Side-chain replacements in a nanobody against a DNA transformation protein

Target, a DNA transformation protein from Alphaproteobacteria (possibly one domain of it): MSISDADIAFAKELFAPLGGVTHRKMFGGICLYRDGDIFALVSSEGQIYLKALGNVASTMADDGSSQFHNMPYWSLPDSALDDPEAACDLARISMASLS

Starting nanobody: QVQLQESGGGLVQAGGSLRLSCAASGNIFNISIMGWYRQAPGKERELVASITRSGFAVYADSVKGRFTISRDNAKNTVYLQMNSLKPEDTAVYYCAAFDSLYTGPFDLYRGEGLYWGQGTQVTVSS

This is the structural model for those sequences.
């Protein structure tokens, strides 16, 4: 099963306040980029994951986020799905963990 | 324009506690991420802790378990409870805040894209 156009549109709208968000289709889902740097992926099932390392990743795990396989991608909390401000702030924090 | 006013700094013995406060005023409607940074003499400024409006908090390894960040969204105020203080915690502590409408370069760990307070001195004697 591949990601629907509705799931793509939803994820891009959720993170639009970041500015400069683009996507590429990958393995039945998409990867999301901000100004050319990958920050998230959306699975074929429509689950959004943020790329995160270090203390951000461990905090997300402790708060109940699931890891995408064994990759440094952690599921966006369901509470953020209808709160673009919360989603974008968490994305900003997770992107900061990658440098 | 956003103004950040820190308070609560001072001199304390090792093992002691302090509570820092920082109130945001001015054009504060879009302030989302807030945090505390510190700069010791001869060192670069470093992130101590940050917190989102929704309460997601991140800490530096050196303070995790000893410091707690919190915020009161109604007062646009962020707090840092500092317990088990060590001489190594001696620094000027700066409050910082992020405007969610800003789309330019943002770097939480380097402190890029933030509003800054004037700082408050914390001194921990051995």
């Amino acid at each position: 099963m591949s990601i629907s156009d509705a799931d793509i549109a939803f994820a891009k709208e959720l993170f639009a306040p970041l500015g400069g968000v683009t996507h590429r289709k990958m393995f039945g889902g998409i990867c999301l980029y901000r100004d050319g740097d990958i920050f998230a992926l959306v699975s074929s099932e429509g689950q959004i994951y943020l790329k995160a390392l270090g203390n951000v990743a461990s905090t997300m795990a402790d708060d109940g986020s699931s890891q995408f396989h064994n990759m440094p991608y952690w599921s966006l909390p369901d509470s953020a799905l209808d709160d673009p401000e919360a989603a974008c702030d968490l994305a900003r924090i997770s992107m900061a963990s990658l440098s | 324009q956003v103004q950040l006013q820190e308070s609560g700094g001072g001199l304390v013995q090792a093992g002691g506690s302090l509570r820092l406060s920082c109130a945001a005023s001015g054009n504060i409607f879009n302030i989302s991420i807030m945090g505390w940074y510190r700069q010791a003499p001869g060192k670069e400024r470093e992130l101590v802790a940050s917190i989102t409006r929704s309460g997601f908090a991140v800490y530096a390894d050196s303070v995790k378990g000893r410091f707690t960040i919190s915020r009161d969204n109604a007062k646009n105020t962020v707090y840092l409870q500092m317990n088990s203080l060590k001489p190594e915690d001696t620094a000027v502590y700066y409050c910082a805040a992020f405007d969610s409408l800003y789309t330019g370069p943002f770097d939480l760990y380097r402190g890029e894209g933030l509003y800054w307070g004037q700082g408050t001195q914390v001194t921990v004697s051995s």

The site was mostly helical, with a nonpolar patch (target Val56, Met60, Leu90 and Ile93) beside a charged stretch (target Glu85, Asp89 and Arg92). The nanobody's CDR2 covered the patch, while CDR1 and CDR3 met around target Arg92 and Ile93. Numbering is sequential along each chain and follows no antibody scheme.

All structures and outcomes were computed, not measured by experiment. Each mutant was made from, and compared with, the template, meaning the best design up to that point.

Carrying Phe106 to Gln in CDR3, the nanobody was predicted to bind more weakly than the template. Phenylalanine had rested against target Arg92, and glutamine touched both Arg92 and Arg34. The wider reach did not help, perhaps because an aromatic face suits arginine better than an amide does.

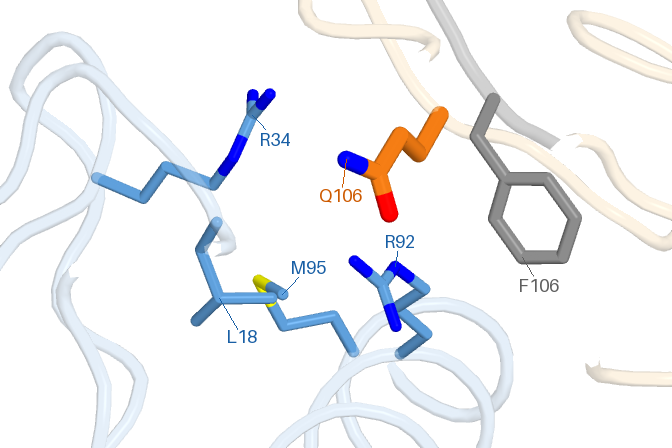
Phe106 to Gln, with the old side chain gray, the new one orange, and target Leu18, Arg34, Arg92 and Met95 blue. Only one of the repeated predictions is pictured each time, with dashes for its possible hydrogen bonds; a bond that most other predictions lack is treated as absent in the text.

For Phe98 to Leu, also in CDR3, the computed call was that binding went down. The ring had lain against target Arg92, which leucine hardly reached, and binder Ser32 lost its hydrogen bond to target Asp89. Being nonpolar was apparently not enough here.

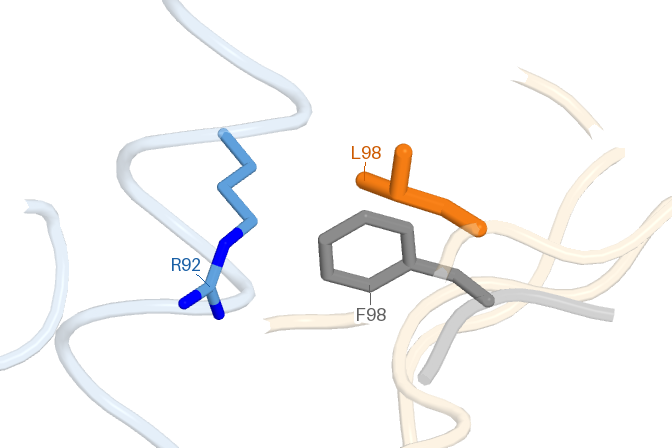
Phe98 to Leu beside target Arg92.

Arg53 to Thr within CDR2 strongly disfavored binding in the model. Arginine had lain along target Glu85 and formed a salt bridge with it. Short, neutral threonine could do neither and only grazed target Asp89.

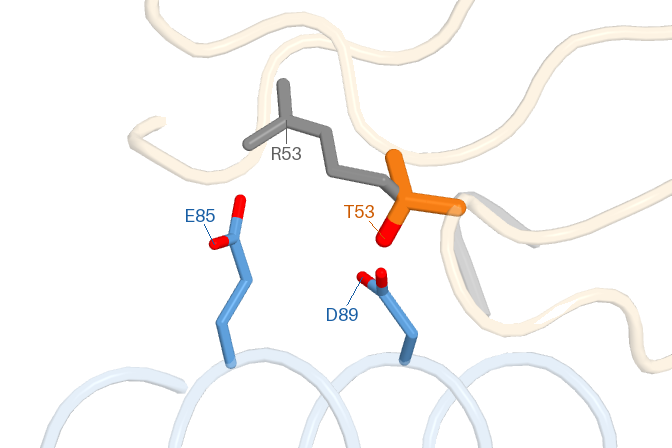
Arg53 to Thr with target Glu85 and Asp89.

With Thr103 to Arg in place in CDR3, the nanobody was expected to outbind the template. A hydrogen bond from the binder's backbone to target Arg34 gave way to one with the backbone of target Pro17, and binder Phe56 gained contact with target Ile93. Arginine's length and hydrogen-bond donors plausibly suited an exposed backbone carbonyl. This mutant became the template.

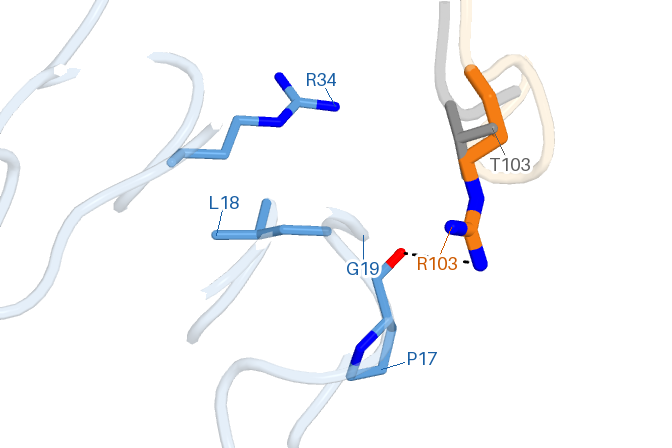
Thr103 to Arg near target Pro17, Leu18, Gly19 and Arg34.

Together, Arg53 to Lys and Phe98 to Tyr left predicted affinity about the same. Lysine kept the salt bridge to target Glu85, and tyrosine added a hydrogen bond to target Arg92 while still leaning on it. Binder Arg103 lost its bond to target Pro17. Neither replacement was kept.

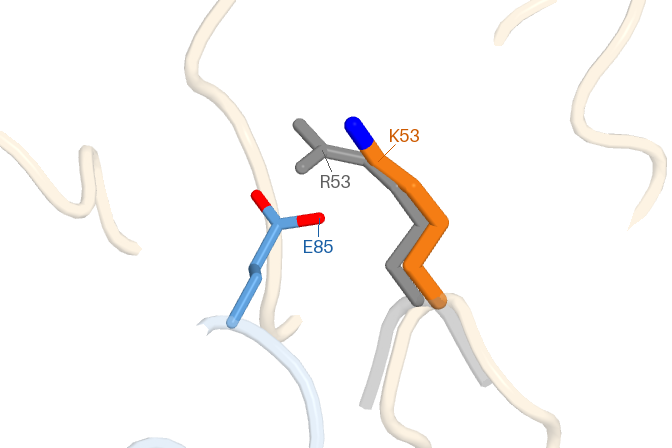
Arg53 to Lys in the double mutant, with target Glu85.

Carrying Arg53 to Lys alone, the nanobody was predicted to be a far weaker binder than the template. It shifted on the target, lysine found no lasting partner, and binder Phe56, Val58 and Arg103 each lost a contact. Positive charge alone therefore seemed insufficient, and Tyr98 may have compensated in the preceding mutant.

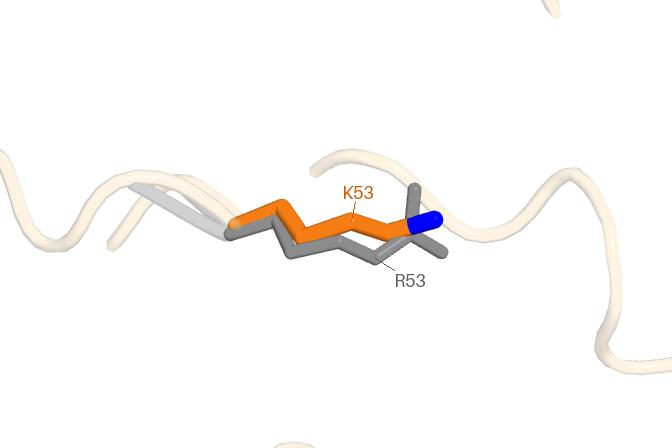
Arg53 to Lys, with the old binder laid onto the new pose and no target residue near enough to draw.

The computed call for Phe56 to Lys in CDR2 was that binding fell sharply. The ring had nestled among target Val56, Thr59, Met60, Leu90 and Ile93, whereas the mutant could not be placed reliably on the target. The cost of burying a charge in this mostly nonpolar patch was a likely cause.

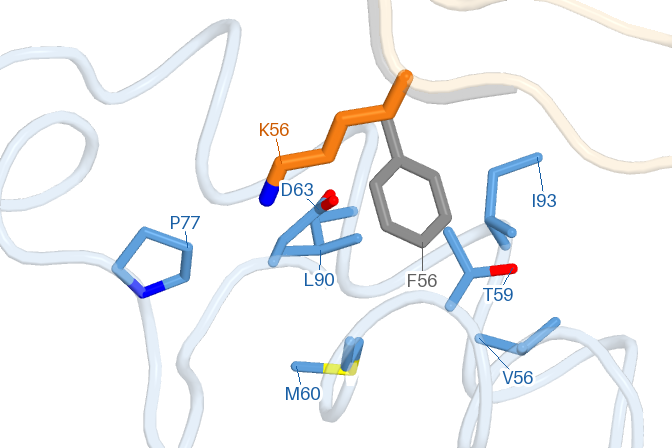
Phe56 to Lys laid onto the earlier pose, among target Val56, Thr59, Met60, Leu90 and Ile93.

Ser54 to Arg in CDR2, combined with Leu108 to Ala in CDR3, heavily disfavored modelled binding. Serine had just brushed target Ala86, and leucine had covered target Ile93. No dependable arrangement emerged for the mutant. Added bulk, lost nonpolar contact or both could have been responsible.

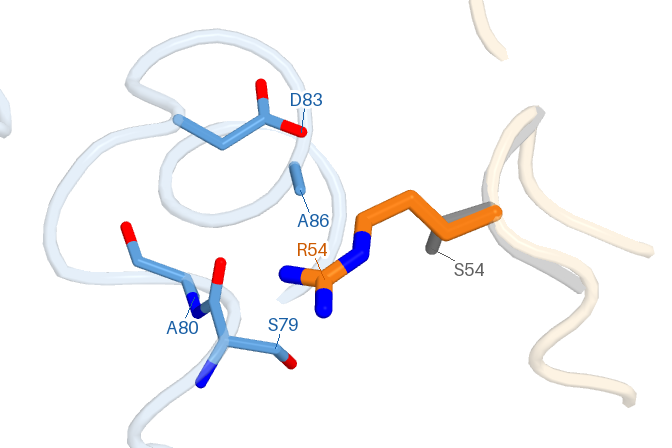
Ser54 to Arg laid onto the earlier pose, near target Ser79, Ala80, Asp83 and Ala86.

With Ile33 to Met in CDR1, the nanobody was expected to fall far short of the template. Isoleucine had sat against target Asp89 and Ile93, and with methionine the binding geometry became uncertain. Since both are nonpolar, the compact, branched shape may have been what mattered.

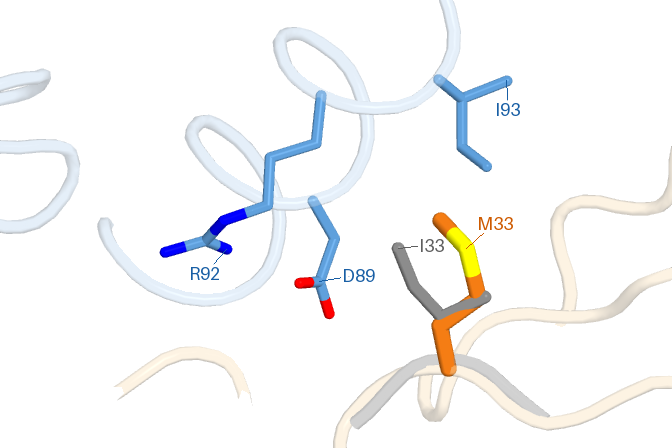
Ile33 to Met laid onto the earlier pose, with target Asp89, Arg92 and Ile93.

Within CDR2, the Thr52 to Arg replacement greatly decreased predicted affinity. Threonine had fitted against target Asp89, and the mutant had no trustworthy placement. Although a nearby acid might seem to invite arginine, there was probably too little room for it.

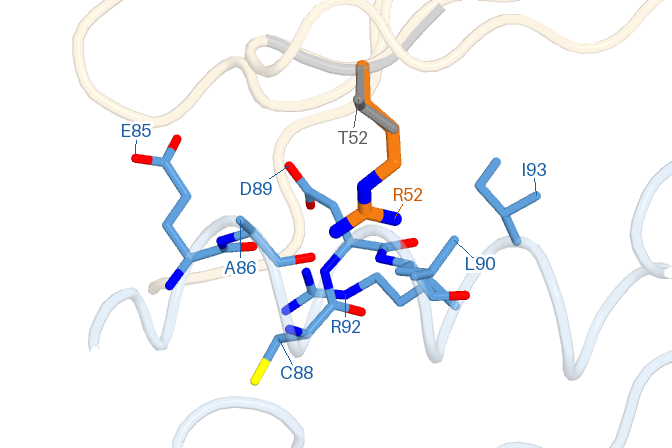
Thr52 to Arg laid onto the earlier pose, with target Glu85, Asp89, Arg92, Ile93 and their neighbors.

Carrying Phe106 to Tyr, the nanobody was predicted to bind more strongly than the template. The ring's contact moved from target Arg92 to Ala96. Binder Thr52, Arg53 and Ser54 gained contacts with target Ile93, Asp89 and Ala86 respectively, while binder Ser32, Ile33 and Asp61 each lost one. Tyrosine retained the aromatic face that glutamine lacked, but these scattered changes offered no single explanation. This mutant became the template.

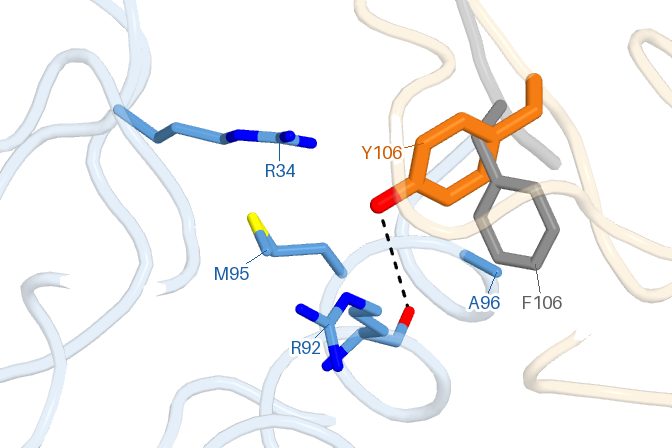
Phe106 to Tyr, with the old binder laid onto the new pose, near target Arg34, Arg92, Met95 and Ala96.

For Pro105 to Ile with Tyr109 to Lys, both in CDR3, the computed call was that binding went up. Position 105 had no persistent target contact before or after. In the template's model, Tyr109 had hydrogen-bonded to the backbone of target Leu53, Asn55 and Val56 and touched target Gly54 and Ser97. Lysine instead bonded to the backbone of target Ser99, and binder Asp61 and Ser100 regained hydrogen bonds to target Asn55 and Arg92. Lysine may have suited the end of the target chain, or removing proline may have relaxed the loop, but neither was tested alone. Both entered the template.

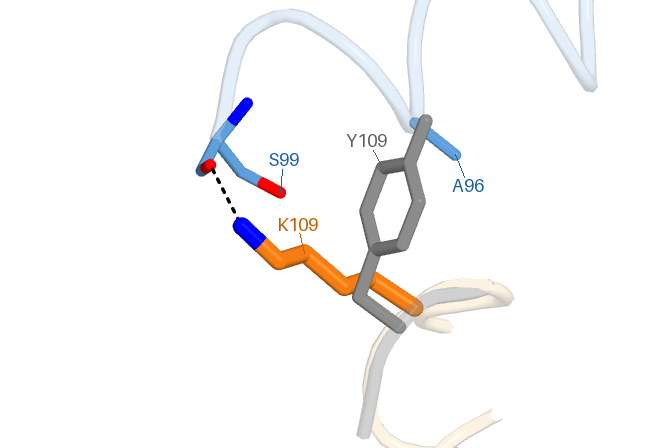
Tyr109 to Lys, with the old binder laid onto the new pose, near target Ala96 and Ser99.

Ala57 to Asn within CDR2 had an essentially neutral influence on predicted binding. Both side chains only skimmed target Thr59, consistent with a peripheral position. The template kept alanine.

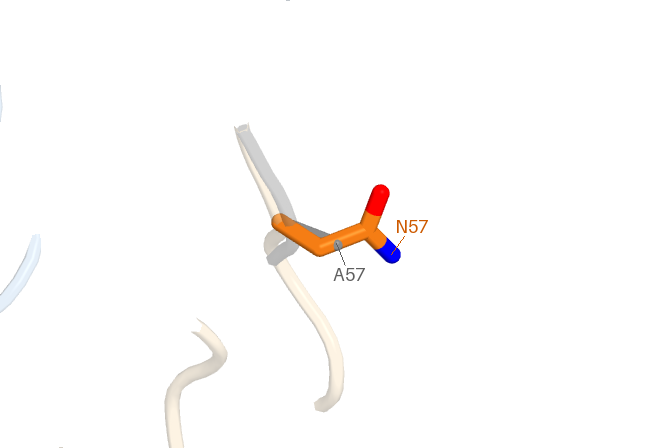
Ala57 to Asn, with no target residue near enough to draw.

With Arg103 to Met in place, the nanobody was expected to underperform the template by a wide margin. Methionine removed a close approach of like charges with target Arg92, but lost the hydrogen bond to the Pro17 backbone and made only glancing contact with target Pro17, Leu18 and Gly19. Arginine's polar end apparently outweighed the repulsion.

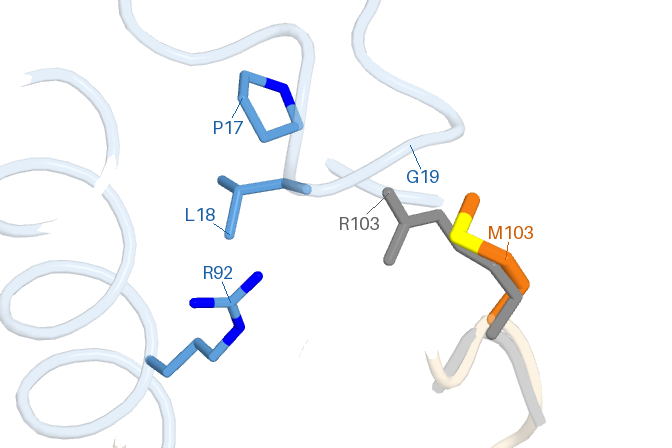
Arg103 to Met near target Pro17, Leu18, Gly19 and Arg92.

Within CDR2, Arg53 to Leu with Tyr59 to Ile greatly decreased modelled affinity. Leucine gave up the salt bridge and scarcely met target Glu85 or Asp89, while the backbone at binder position 59 still bonded to target Asn55. The contacts pointed toward position 53, though the two effects were not separated.

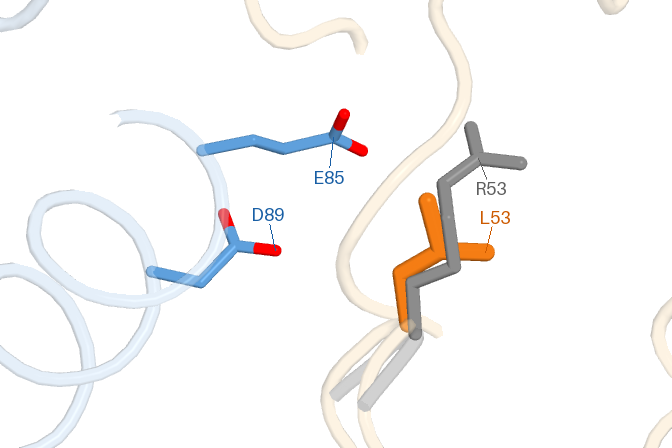
Arg53 to Leu with target Glu85 and Asp89.

Carrying Arg53 to Thr, this time on the updated template, the nanobody was again predicted to bind far more weakly. The salt bridge to target Glu85 vanished, and binder Thr52 lost contact with target Ile93. The CDR3 replacements had evidently not made this arginine dispensable.

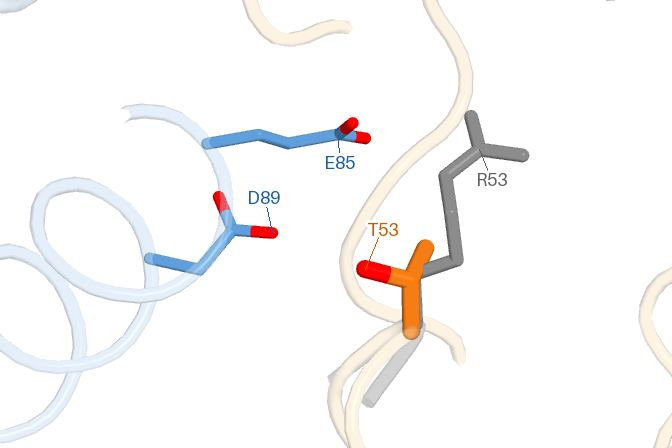
Arg53 to Thr beside target Glu85 and Asp89.

For Arg53 to Ile, the computed call was a steep drop in binding. Isoleucine's backbone hydrogen-bonded to target Asp89, but that seemed a poor exchange for arginine's packing and charge pairing with target Glu85. The template was unchanged.

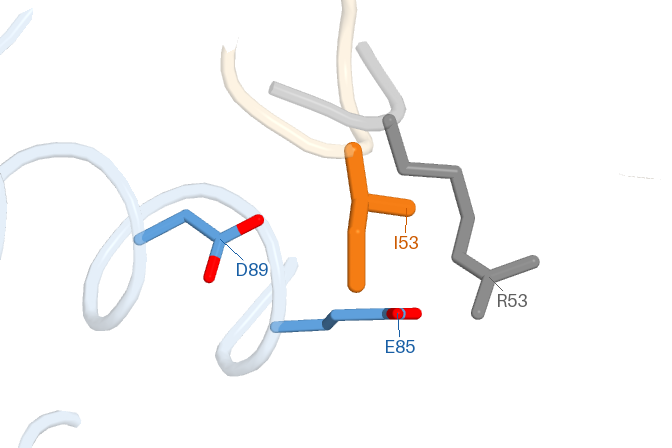
Arg53 to Ile with target Glu85 and Asp89.

The best design overall carried Thr103 to Arg, Pro105 to Ile, Phe106 to Tyr and Tyr109 to Lys, all in CDR3. It was predicted to bind far better than the starting nanobody, and its interface was modelled with confidence.

Final sequence: QVQLQESGGGLVQAGGSLRLSCAASGNIFNISIMGWYRQAPGKERELVASITRSGFAVYADSVKGRFTISRDNAKNTVYLQMNSLKPEDTAVYYCAAFDSLYRGIYDLKRGEGLYWGQGTQVTVSS

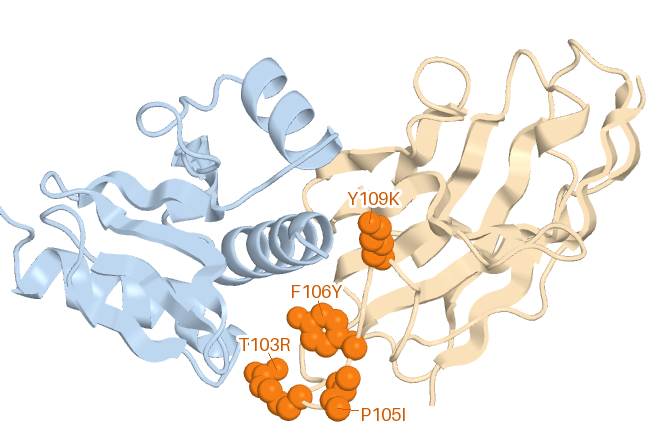
The final complex, with the target pale blue, the binder pale orange and the side chains that differ from the start as orange spheres.

Against this target, the predictions favored preserving the binder's CDR1 and CDR2 core: aromatic Phe56 on the nonpolar patch, Arg53 paired with target Glu85, and compact Ile33 and Thr52 against target Asp89 and Ile93. In CDR3 they favored aromatic rings at 98 and 106 near target Arg92, with tyrosine preferred at 106, and arginine at 103 to reach the backbone of target Pro17. Binder Ile105 and Lys109 were supported only as a pair, as was keeping Ser54 and Leu108. The predictions argued against putting a charge on the nonpolar patch, lengthening the side chains at binder positions 33 and 52, removing either ring near target Arg92, or giving up arginine at 53 or 103.